Mutating a minibinder against a Kribbella PKD domain-containing protein

Target sequence: MVLFPALAVKVQPRGRTLVNLDTIVYTDESKVSTSTVTLLGFPVVVEATPVSYSWNFGDGTPALTTSTPGKPYPAKEITHKYIKRGAVRLTLTTSYAARFNVADTGWQYVDGTVPVTGPATPLQVREAVPVLVDPPG

Starting binder sequence: DLDKLAKKLEKLLDKNGNKKNSDNNDYYIYVDDDEYIRFNLEKKAAYWGDYDGKDDDKDEEEYDKEETEFIMEQFLELFEEYSKR

The two are predicted to dock like this:
């Protein structure tokens, strides 16, 4: 049972990207999450709502905070340009608002948010030279 | 529109004197670290692979249609900028 899901970064193009061209980031599993736990014999319903997203691009630039989970192409909603070739690891920290209801007695709201950092997504940043070459082999 | 992008890319590649494989419309573009992007403009597909790979197709990523469209847009931008020099 996971009360506050850890969300992974999705990237386009997947796996590899190019210096100075847009890389799209998004997450496709962001949703309101409802769980029930039993506490001292009472059911407690916990509702977690994603309210902000902090994107770490893995290249030393400051994290970007958004109110949306992004969208894949063609939307290009959230993009980042890498300047230096190499391997990077992207992470997403999702902040959740929470409320709970003990034995159907009414909702109580948690002050503040719950930040959860998801697994890293590896990405290789490459540089293209627009000089075509013959097919290999 | 994928069809429109593929036609624009093919014209730009031909204008620049780039050679395609005559029977399958493959164009290869060098990416550093001995990698390449392969476009098949008849099939409207894009692939990212490795020149040094002794491996078969496992090291070549085939992109879906939306990612192919995105990559074609990126390479059109790249080639148009380069050809204006």
């Amino acid at each position: 049972m996971v009360l506050f899901p850890a969300l992974a970064v999705k990237v386009q193009p997947r796996g590899r990207t190019l210096v100075n061209l847009d890389t799209i980031v998004y997450t496709d599993e962001s949703k309101v999450s409802t769980s029930t736990v039993t506490l001292l014999g009472f059911p407690v319903v916990v509702e977690a709502t994603p309210v902000s997203y902090s994107w770490n691009f893995g290249d030393g630039t400051p994290a970007l905070t958004t109110s949306t989970p992004g969208k894949p192409y063609p939307a290009k909603e959230i993009t980042h340009k890498y300047i230096k070739r190499g391997a990077v690891r992207l992470t997403l920290t999702t902040s959740y608002a929470a409320r709970f209801n003990v034995a159907d007695t009414g909702w109580q709201y948690v002050d503040g948010t719950v930040p959860v950092t998801g697994p890293a997504t590896p990405l290789q940043v490459r540089e293209a030279v627009p000089v075509l070459v013959d097919p290999p082999g | 529109d994928l069809d429109k992008l593929a036609k624009k890319l093919e014209k730009l590649l031909d204008k620049n004197g780039n050679k395609k494989n005559s029977d399958n419309n493959d164009y290869y573009i060098y990416v550093d670290d001995d990698e390449y992007i392969r476009f098949n403009l008849e099939k409207k597909a894009a692939y990212w692979g490795d020149y040094d790979g002794k491996d078969d197709d496992k090291d070549e990523e085939e992109y879906d249609k939306e990612e192919t469209e995105f990559i074609m847009e990126q390479f059109l931008e790249l080639f148009e900028e380069y050809s204006k020099r």

The target comes from an unclassified Kribbella and may be one domain of a larger protein. Our 85-residue binder meets it in two adjoining regions. Binder strand 1 runs alongside target R126 to P136, a stretch that begins with charged residues and continues mostly with valines, prolines and a leucine. Binder helix 3 and the loop before it lie across target Q12 to I24 and reach target Y73 and K76, while the end of that helix covers target P130.

All structures and effects on binding here are computed, not measured, and may be mistaken. Each round makes two mutations in the binder and is compared with the incumbent, the best design so far.

Round 1. D33Q changes a loop residue with no stable target contact. E67I replaces a helix 3 glutamate that lies against target Q12 and R14, forming a salt bridge with R14 and a hydrogen bond to its backbone. The modelled interface is about as good as before, and the incumbent stays. Q33 remains uninvolved, and I67 touches only target Q12. The bonds to R14 therefore seem dispensable here.

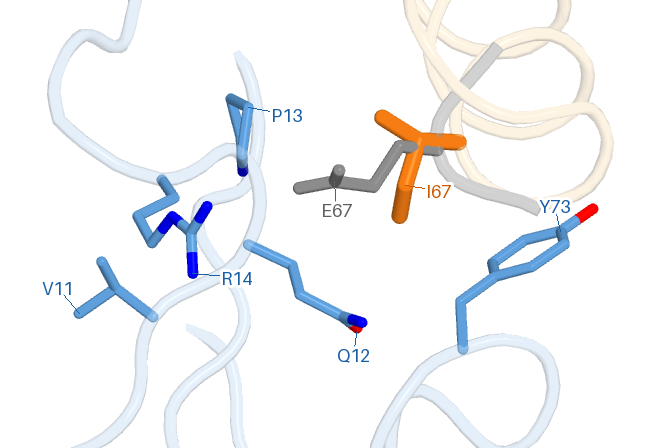
E67I near target Q12, P13 and R14, with the old side chain gray, the new one orange and target residues blue. The close-ups each come from a single predicted structure, whose polar contacts are dashed; a bond that most other predictions lack is treated as absent in the text.

Round 2. F70M and E77L both fall in helix 3. F70 nestles among target Q12, P13, D22, I24, Y73 and K76, whereas E77 only grazes target L21. The calculation disfavors the pair. M70 loses target D22 and K76, and L77 finds no lasting partner. A flexible methionine probably fills this broad site less well than a flat ring.

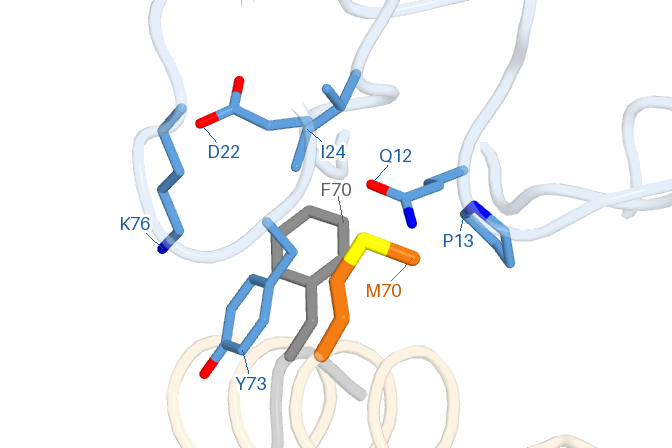
F70M among target Q12, P13, D22, I24, Y73 and K76.

Round 3. Y30K replaces a strand 1 tyrosine resting on target V133, and E67K reverses the charge beside target R14. The modelled interface deteriorates sharply. K30 keeps V133 and gains a backbone hydrogen bond with target V129, but K67 disengages, and binder E61 and E62 both lose their bonds to R14. Repulsion between lysine and arginine is plausible, though Y30K may share the cost.

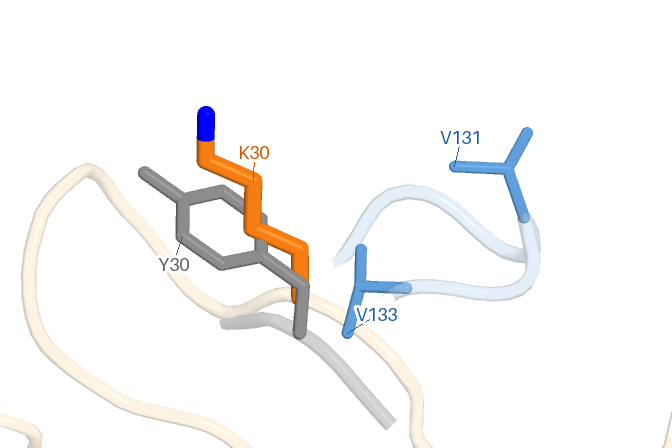
Y30K beside target V131 and V133.

Round 4. N18S shortens a loop residue touching target L132, while E67R puts arginine in place of the glutamate paired with target R14. This is predicted to impair binding severely. S18 still reaches L132, but R67 merely brushes R14, and binder I71 and L78 come away from target P13 and P130, respectively. Since removing the charge at 67 was tolerated, adding a positive one looks the likelier problem.

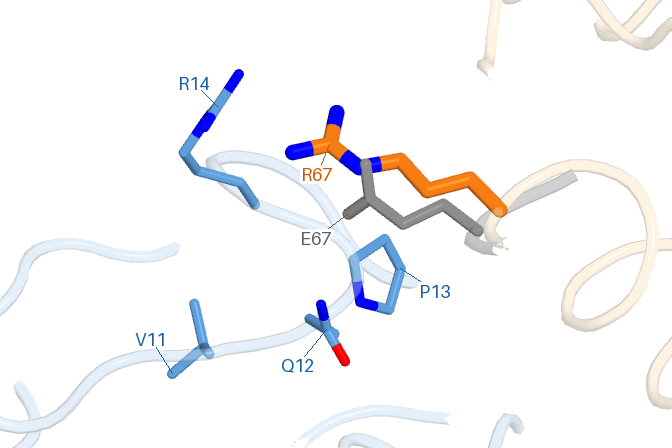
E67R near target Q12, P13 and R14.

Round 5. N18F and F70W enlarge the loop residue on target L132 and the ring seated between target P13, I24 and Y73. The modelled interface deteriorates. F18 trades L132 for target P130. W70 hydrogen-bonds to the backbone of target Q12 and D22 but leaves P13. The new bonds may not repay the altered nonpolar fit, although either mutation could be responsible.

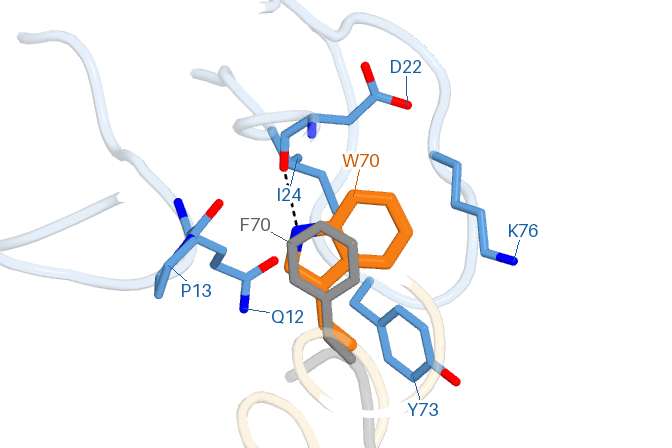
F70W among target Q12, P13, D22, I24, Y73 and K76.

Round 6. F70Y and F79Y add a hydroxyl to each of two helix 3 rings, one in the site around target I24 and the other on target P130. The calculation strongly disfavors them. Y70 hydrogen-bonds to the target D22 backbone but gives up Q12 and P13, while Y79 leaves P130 and only skims target V129 and V131. Accommodating the hydroxyls probably pulls both rings off their prolines.

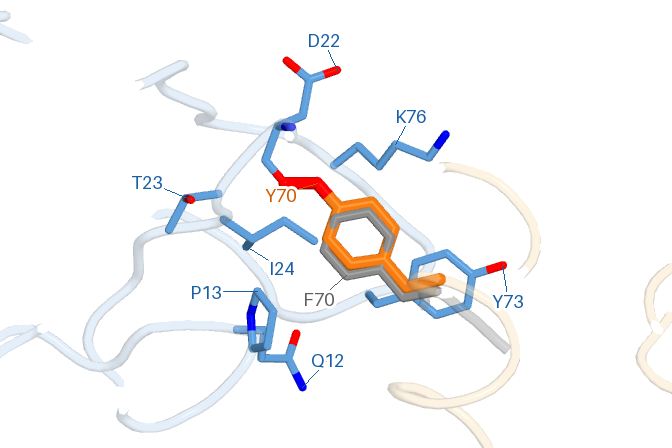
F70Y among target Q12, P13, D22, I24, Y73 and K76.

Round 7. Y51Q removes a loop ring that lies against target P136, and E67R again replaces the acid next to target R14. Predicted binding is greatly impaired. The model cannot place the binder reliably, so there are no new contacts to interpret. The result fits the earlier trouble with a positive residue at 67, but does not separate that from the loss of Y51.

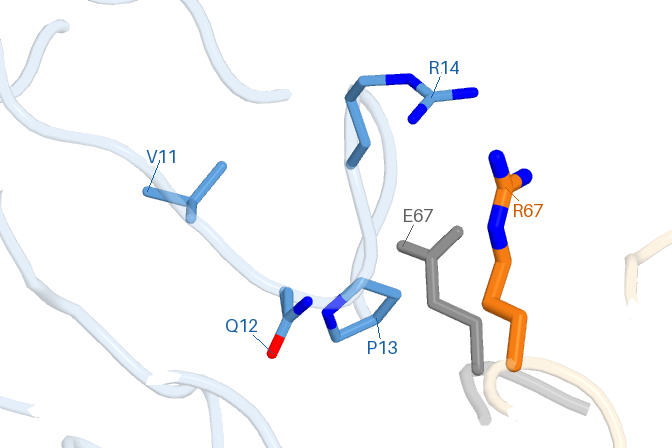
E67R with target V11, Q12, P13 and R14.

Round 8. D32N neutralizes a strand 1 aspartate that forms a salt bridge with target R85, touches target R126 and hydrogen-bonds to the target E127 backbone. F79W enlarges the ring on target P130. The pair is disfavored by the calculation. N32 holds none of those contacts, and W79 leaves P130 for a glancing approach to target V133. The acid may anchor this end of the strand, though disturbed packing over the proline could matter as much.

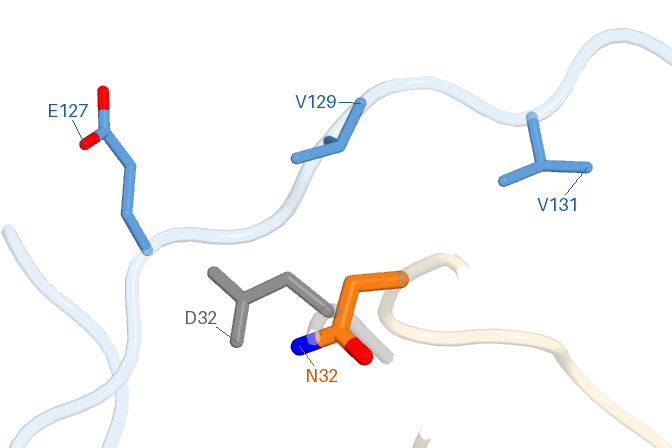
D32N with target E127, V129 and V131, the old binder laid onto the new pose.

Round 9. F70W revisits the site between target P13 and I24. E73D shortens a binder glutamate that hydrogen-bonds to target Y73 and pairs with target K76. The modelled interface deteriorates markedly. W70 retains most of its neighbors but not target Q12, and D73 keeps the salt bridge while losing the tyrosine. Aspartate is probably too short to serve both partners, and the bulkier ring may add to the cost.

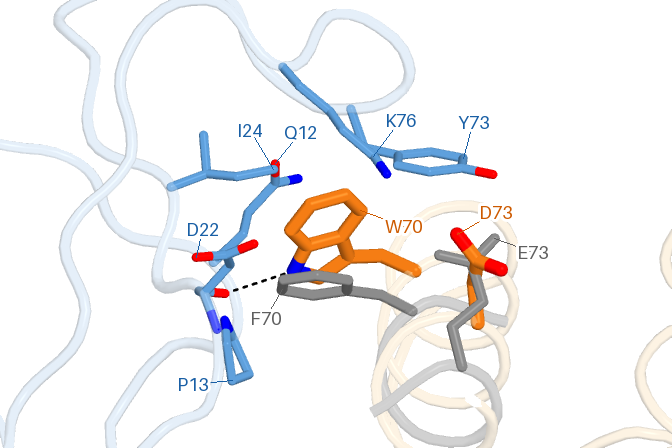
F70W and E73D near target P13, D22, I24, Y73 and K76.

Round 10. Y63W enlarges a loop residue lying on target P13 and R14. Q74I replaces a helix 3 glutamine that touches target L21 and hydrogen-bonds to the target D22 backbone. Together they are predicted to impair binding substantially. W63 keeps only P13, I74 keeps only L21, and binder E61 and E67 each lose a bond to R14. The larger ring may unsettle the loop, or the branched isoleucine may sit poorly in the helix.

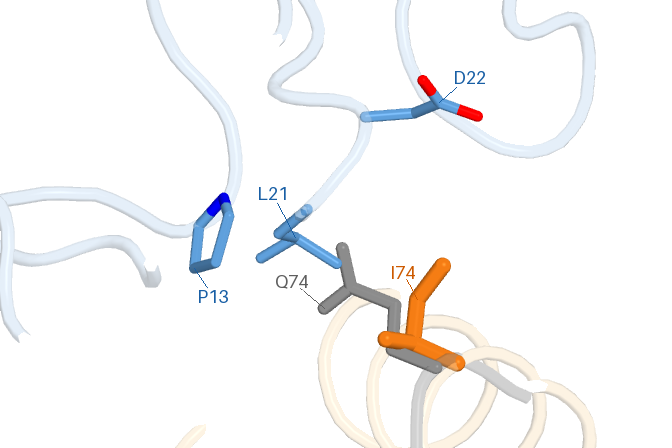
Q74I beside target P13, L21 and D22.

Round 11. E67D shortens the acid beside target R14, and F75L shrinks a helix 3 residue touching target L18 and A128. The calculation has no real preference, so neither mutation is kept. D67 gives up the salt bridge but retains the hydrogen bond to the R14 backbone and now lies against target P13. L75 has no persistent contact. Either both changes are mild or their effects offset each other.

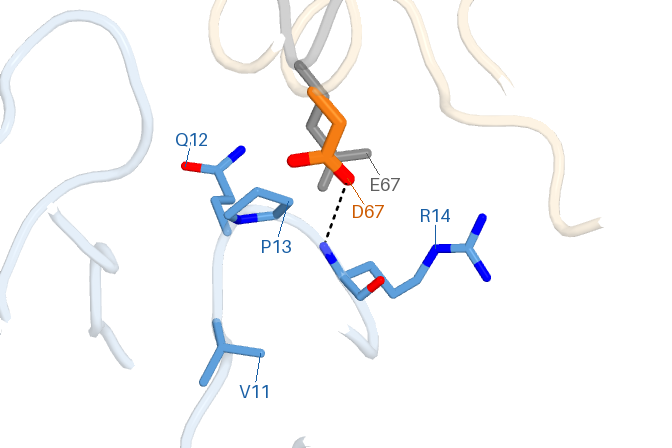
E67D near target Q12, P13 and R14.

Round 12. D64W alters a loop residue at the fringe of target R14, and E73I replaces the binder glutamate bonded to target Y73 and K76. This combination is heavily disfavored by the calculation. W64 finds no regular partner, I73 makes only faint contact with the tyrosine, and binder E62 and E67 lose hydrogen bonds to R14. Isoleucine can make neither of the glutamate's polar bonds, which probably contributes.

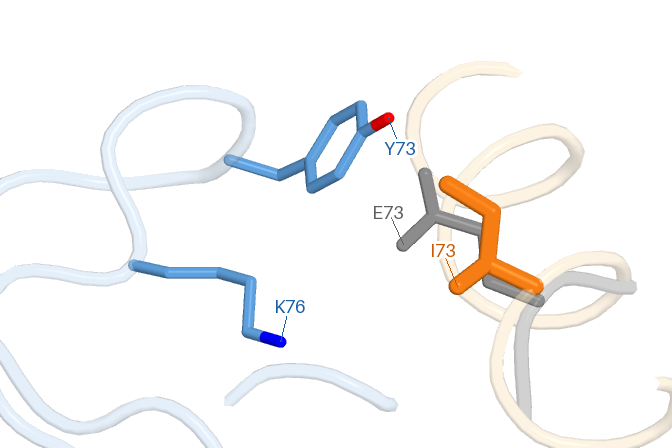
E73I beside target Y73 and K76.

Round 13. E66Y and Y82L sit toward opposite ends of helix 3, where E66 just reaches target Y73 and Y82 covers target P130 and V131. The modelled interface deteriorates. Y66 settles against the target tyrosine, but L82 keeps only P130, and binder E35 loses its salt bridge with target R16. The added aromatic contact apparently does not make up for losses elsewhere.

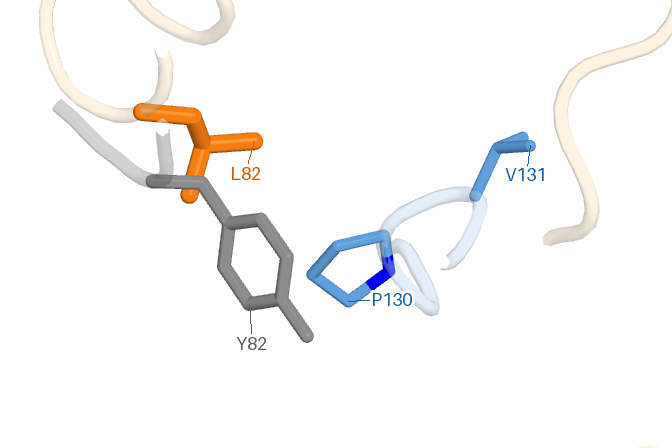
Y82L beside target P130 and V131.

Round 14. Y27K changes a strand 1 residue that lightly touches target L132, and Q74M replaces the glutamine at target L21 and D22. Predicted binding is essentially unchanged, and the incumbent stands. K27 stays clear of the target. M74 loses the hydrogen bond but spreads across target P13, L18 and L21. This wider nonpolar contact, which I74 lacked, may compensate.

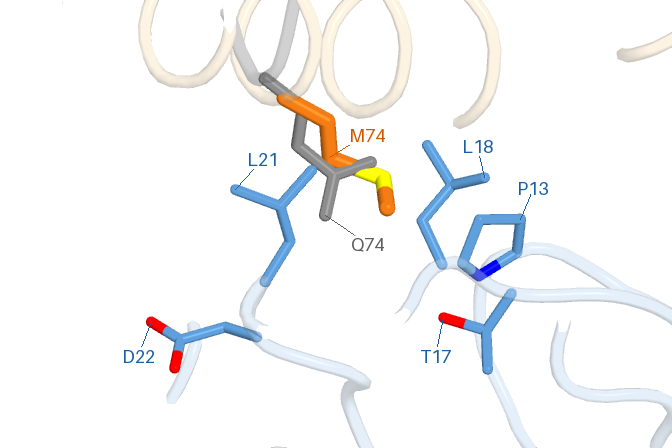
Q74M among target P13, L18, L21 and D22.

Round 15. V31I lengthens a strand 1 residue resting on target R126, and E67D again shortens the acid paired with target R14. The modelled interface improves, and both mutations pass into a new incumbent. I31 reaches target A128 as well as R126, while D67 sits against target P13 and keeps its bond to the R14 backbone. The binder also shifts: its D32, E61 and E66 gain polar bonds to target R126, R16 and Q12, respectively, while its Y28 leaves target P135 and P136. The gain may come from this reseating, and cannot be assigned to either mutation alone.

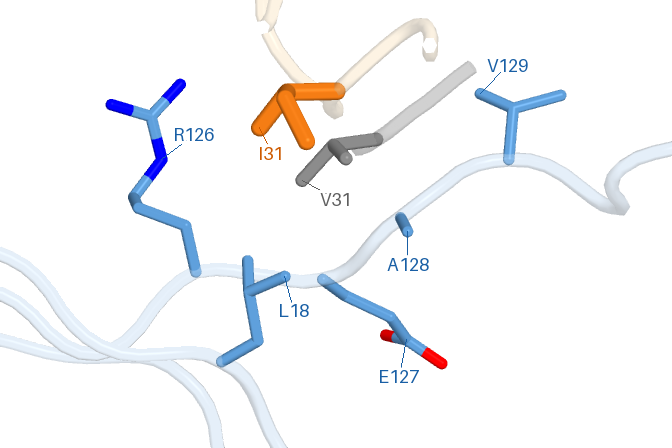
V31I near target L18, R126, E127 and A128.

Round 16. I31D puts an acid where isoleucine touches target R126 and A128, and F75Y adds a hydroxyl to the ring on target L18. The pair is neither favored nor disfavored, and is not carried forward. D31 forms salt bridges with target R16 and R126, and Y75 hydrogen-bonds to R16. However, the A128 contact goes and binder D32 loses its bonds to R126. The neighboring acids may simply compete for that arginine.

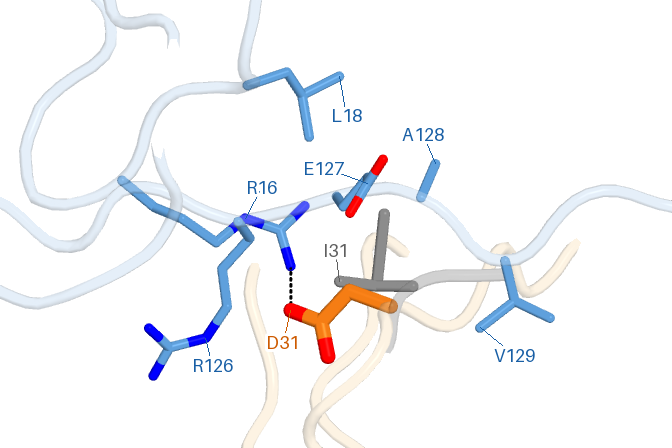
I31D near target R16, R126 and A128.

Round 17. Y30S trims a residue that now lies on target V129 and pairs with its backbone. E66A removes the hydrogen bond to target Q12. The modelled interface holds about level, leaving the incumbent in place. Both small side chains make only marginal contacts, but binder Y28 regains target P135 and P136, and binder Y51 returns to P136. Packing recovered at that end of the site may balance the losses.

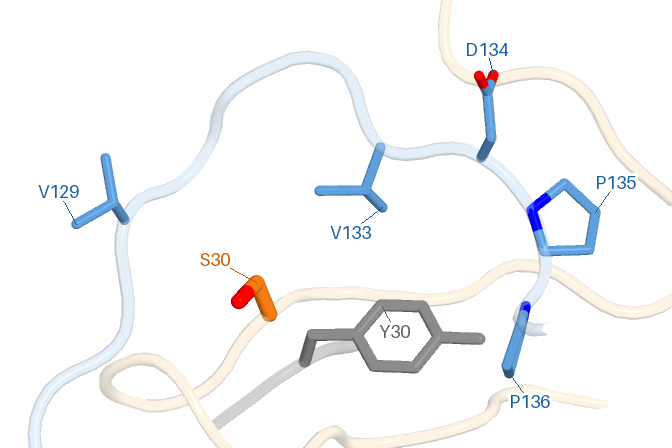
Y30S near target V129, V133, P135 and P136.

Round 18. D14K and N16F both lie in helix 1, where D14 has no consistent target contact and N16 touches target L132. They are predicted to improve binding, and both join the incumbent. K14 stays off the target, while F16 offers L132 a nonpolar ring in place of an amide. Nearby, binder N18 gains a hydrogen bond to target D134, and binder K20 pairs with D134 and touches target P135. Better burial of the leucine is a likely reason, though the charge reversal could help indirectly.

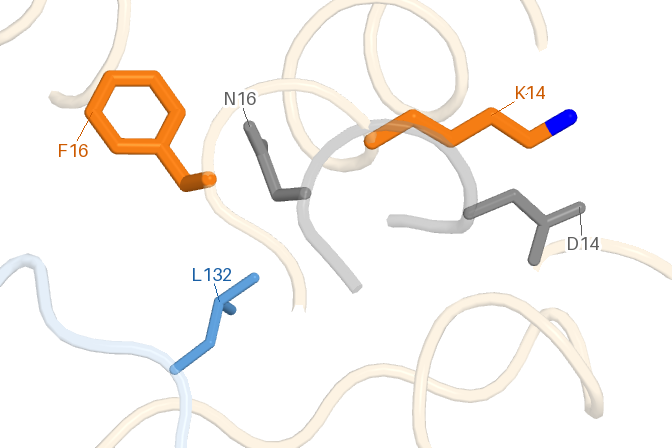
N16F and D14K, shown with target L132.

Round 19. E66D shortens the acid hydrogen-bonded to target Q12, and E73N replaces the binder glutamate that holds target Y73 and K76. The calculation disfavors this variant. Neither new residue keeps those bonds, and binder N18 and K20 let go of target D134. Because alanine at 66 was tolerated, the loss of reach and charge at binder position 73 is the stronger suspect.

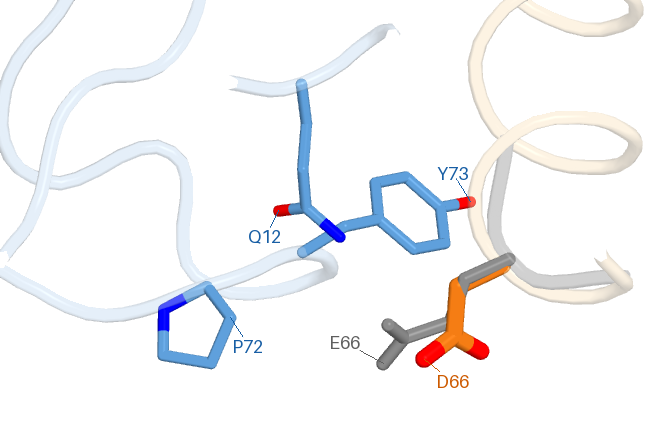
E66D near target Q12, P72 and Y73.

The best design overall comes from round 18 and carries D14K, N16F, V31I and E67D. It is strongly favored over the start by the calculation, and its interface is modelled with confidence.

Final binder sequence: DLDKLAKKLEKLLKKFGNKKNSDNNDYYIYIDDDEYIRFNLEKKAAYWGDYDGKDDDKDEEEYDKEDTEFIMEQFLELFEEYSKR

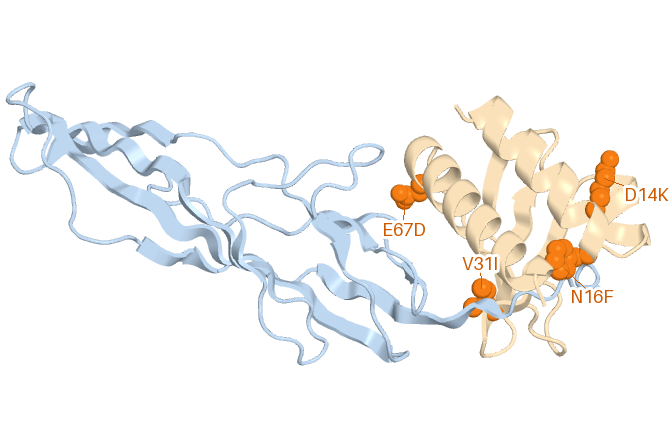
The final complex, with the target pale blue, the binder pale orange and side chains that differ from the start as orange spheres.

What does this target want? Mutations always came in pairs, so single-position preferences are inferences. The predictions favor a binder strand that pairs with the backbone of target E127 to V133, with isoleucine at binder 31 against target A128 and aspartate at 32 beside target R85 and R126. They also favor nonpolar cover along that stretch: binder L13 and F16 on target L132, Y28 and Y51 toward target P136, and L78, F79 and Y82 over target P130. Binder N18 and K20 supply polar partners for target D134.

On helix 3, the predictions favor phenylalanine at 70, between target P13, I24 and Y73, and glutamate at 73, long enough to bond to both target Y73 and K76. Every variant altering either position fared worse, as did those with a larger ring at 79. Position 67, beside target R14, takes aspartate in the best design and tolerates glutamate or isoleucine, but lysine and arginine are best avoided there. Finally, extra hydrogen bonds or salt bridges brought no predicted gain at binder 31, 70 or 75, where they came at the expense of existing contacts.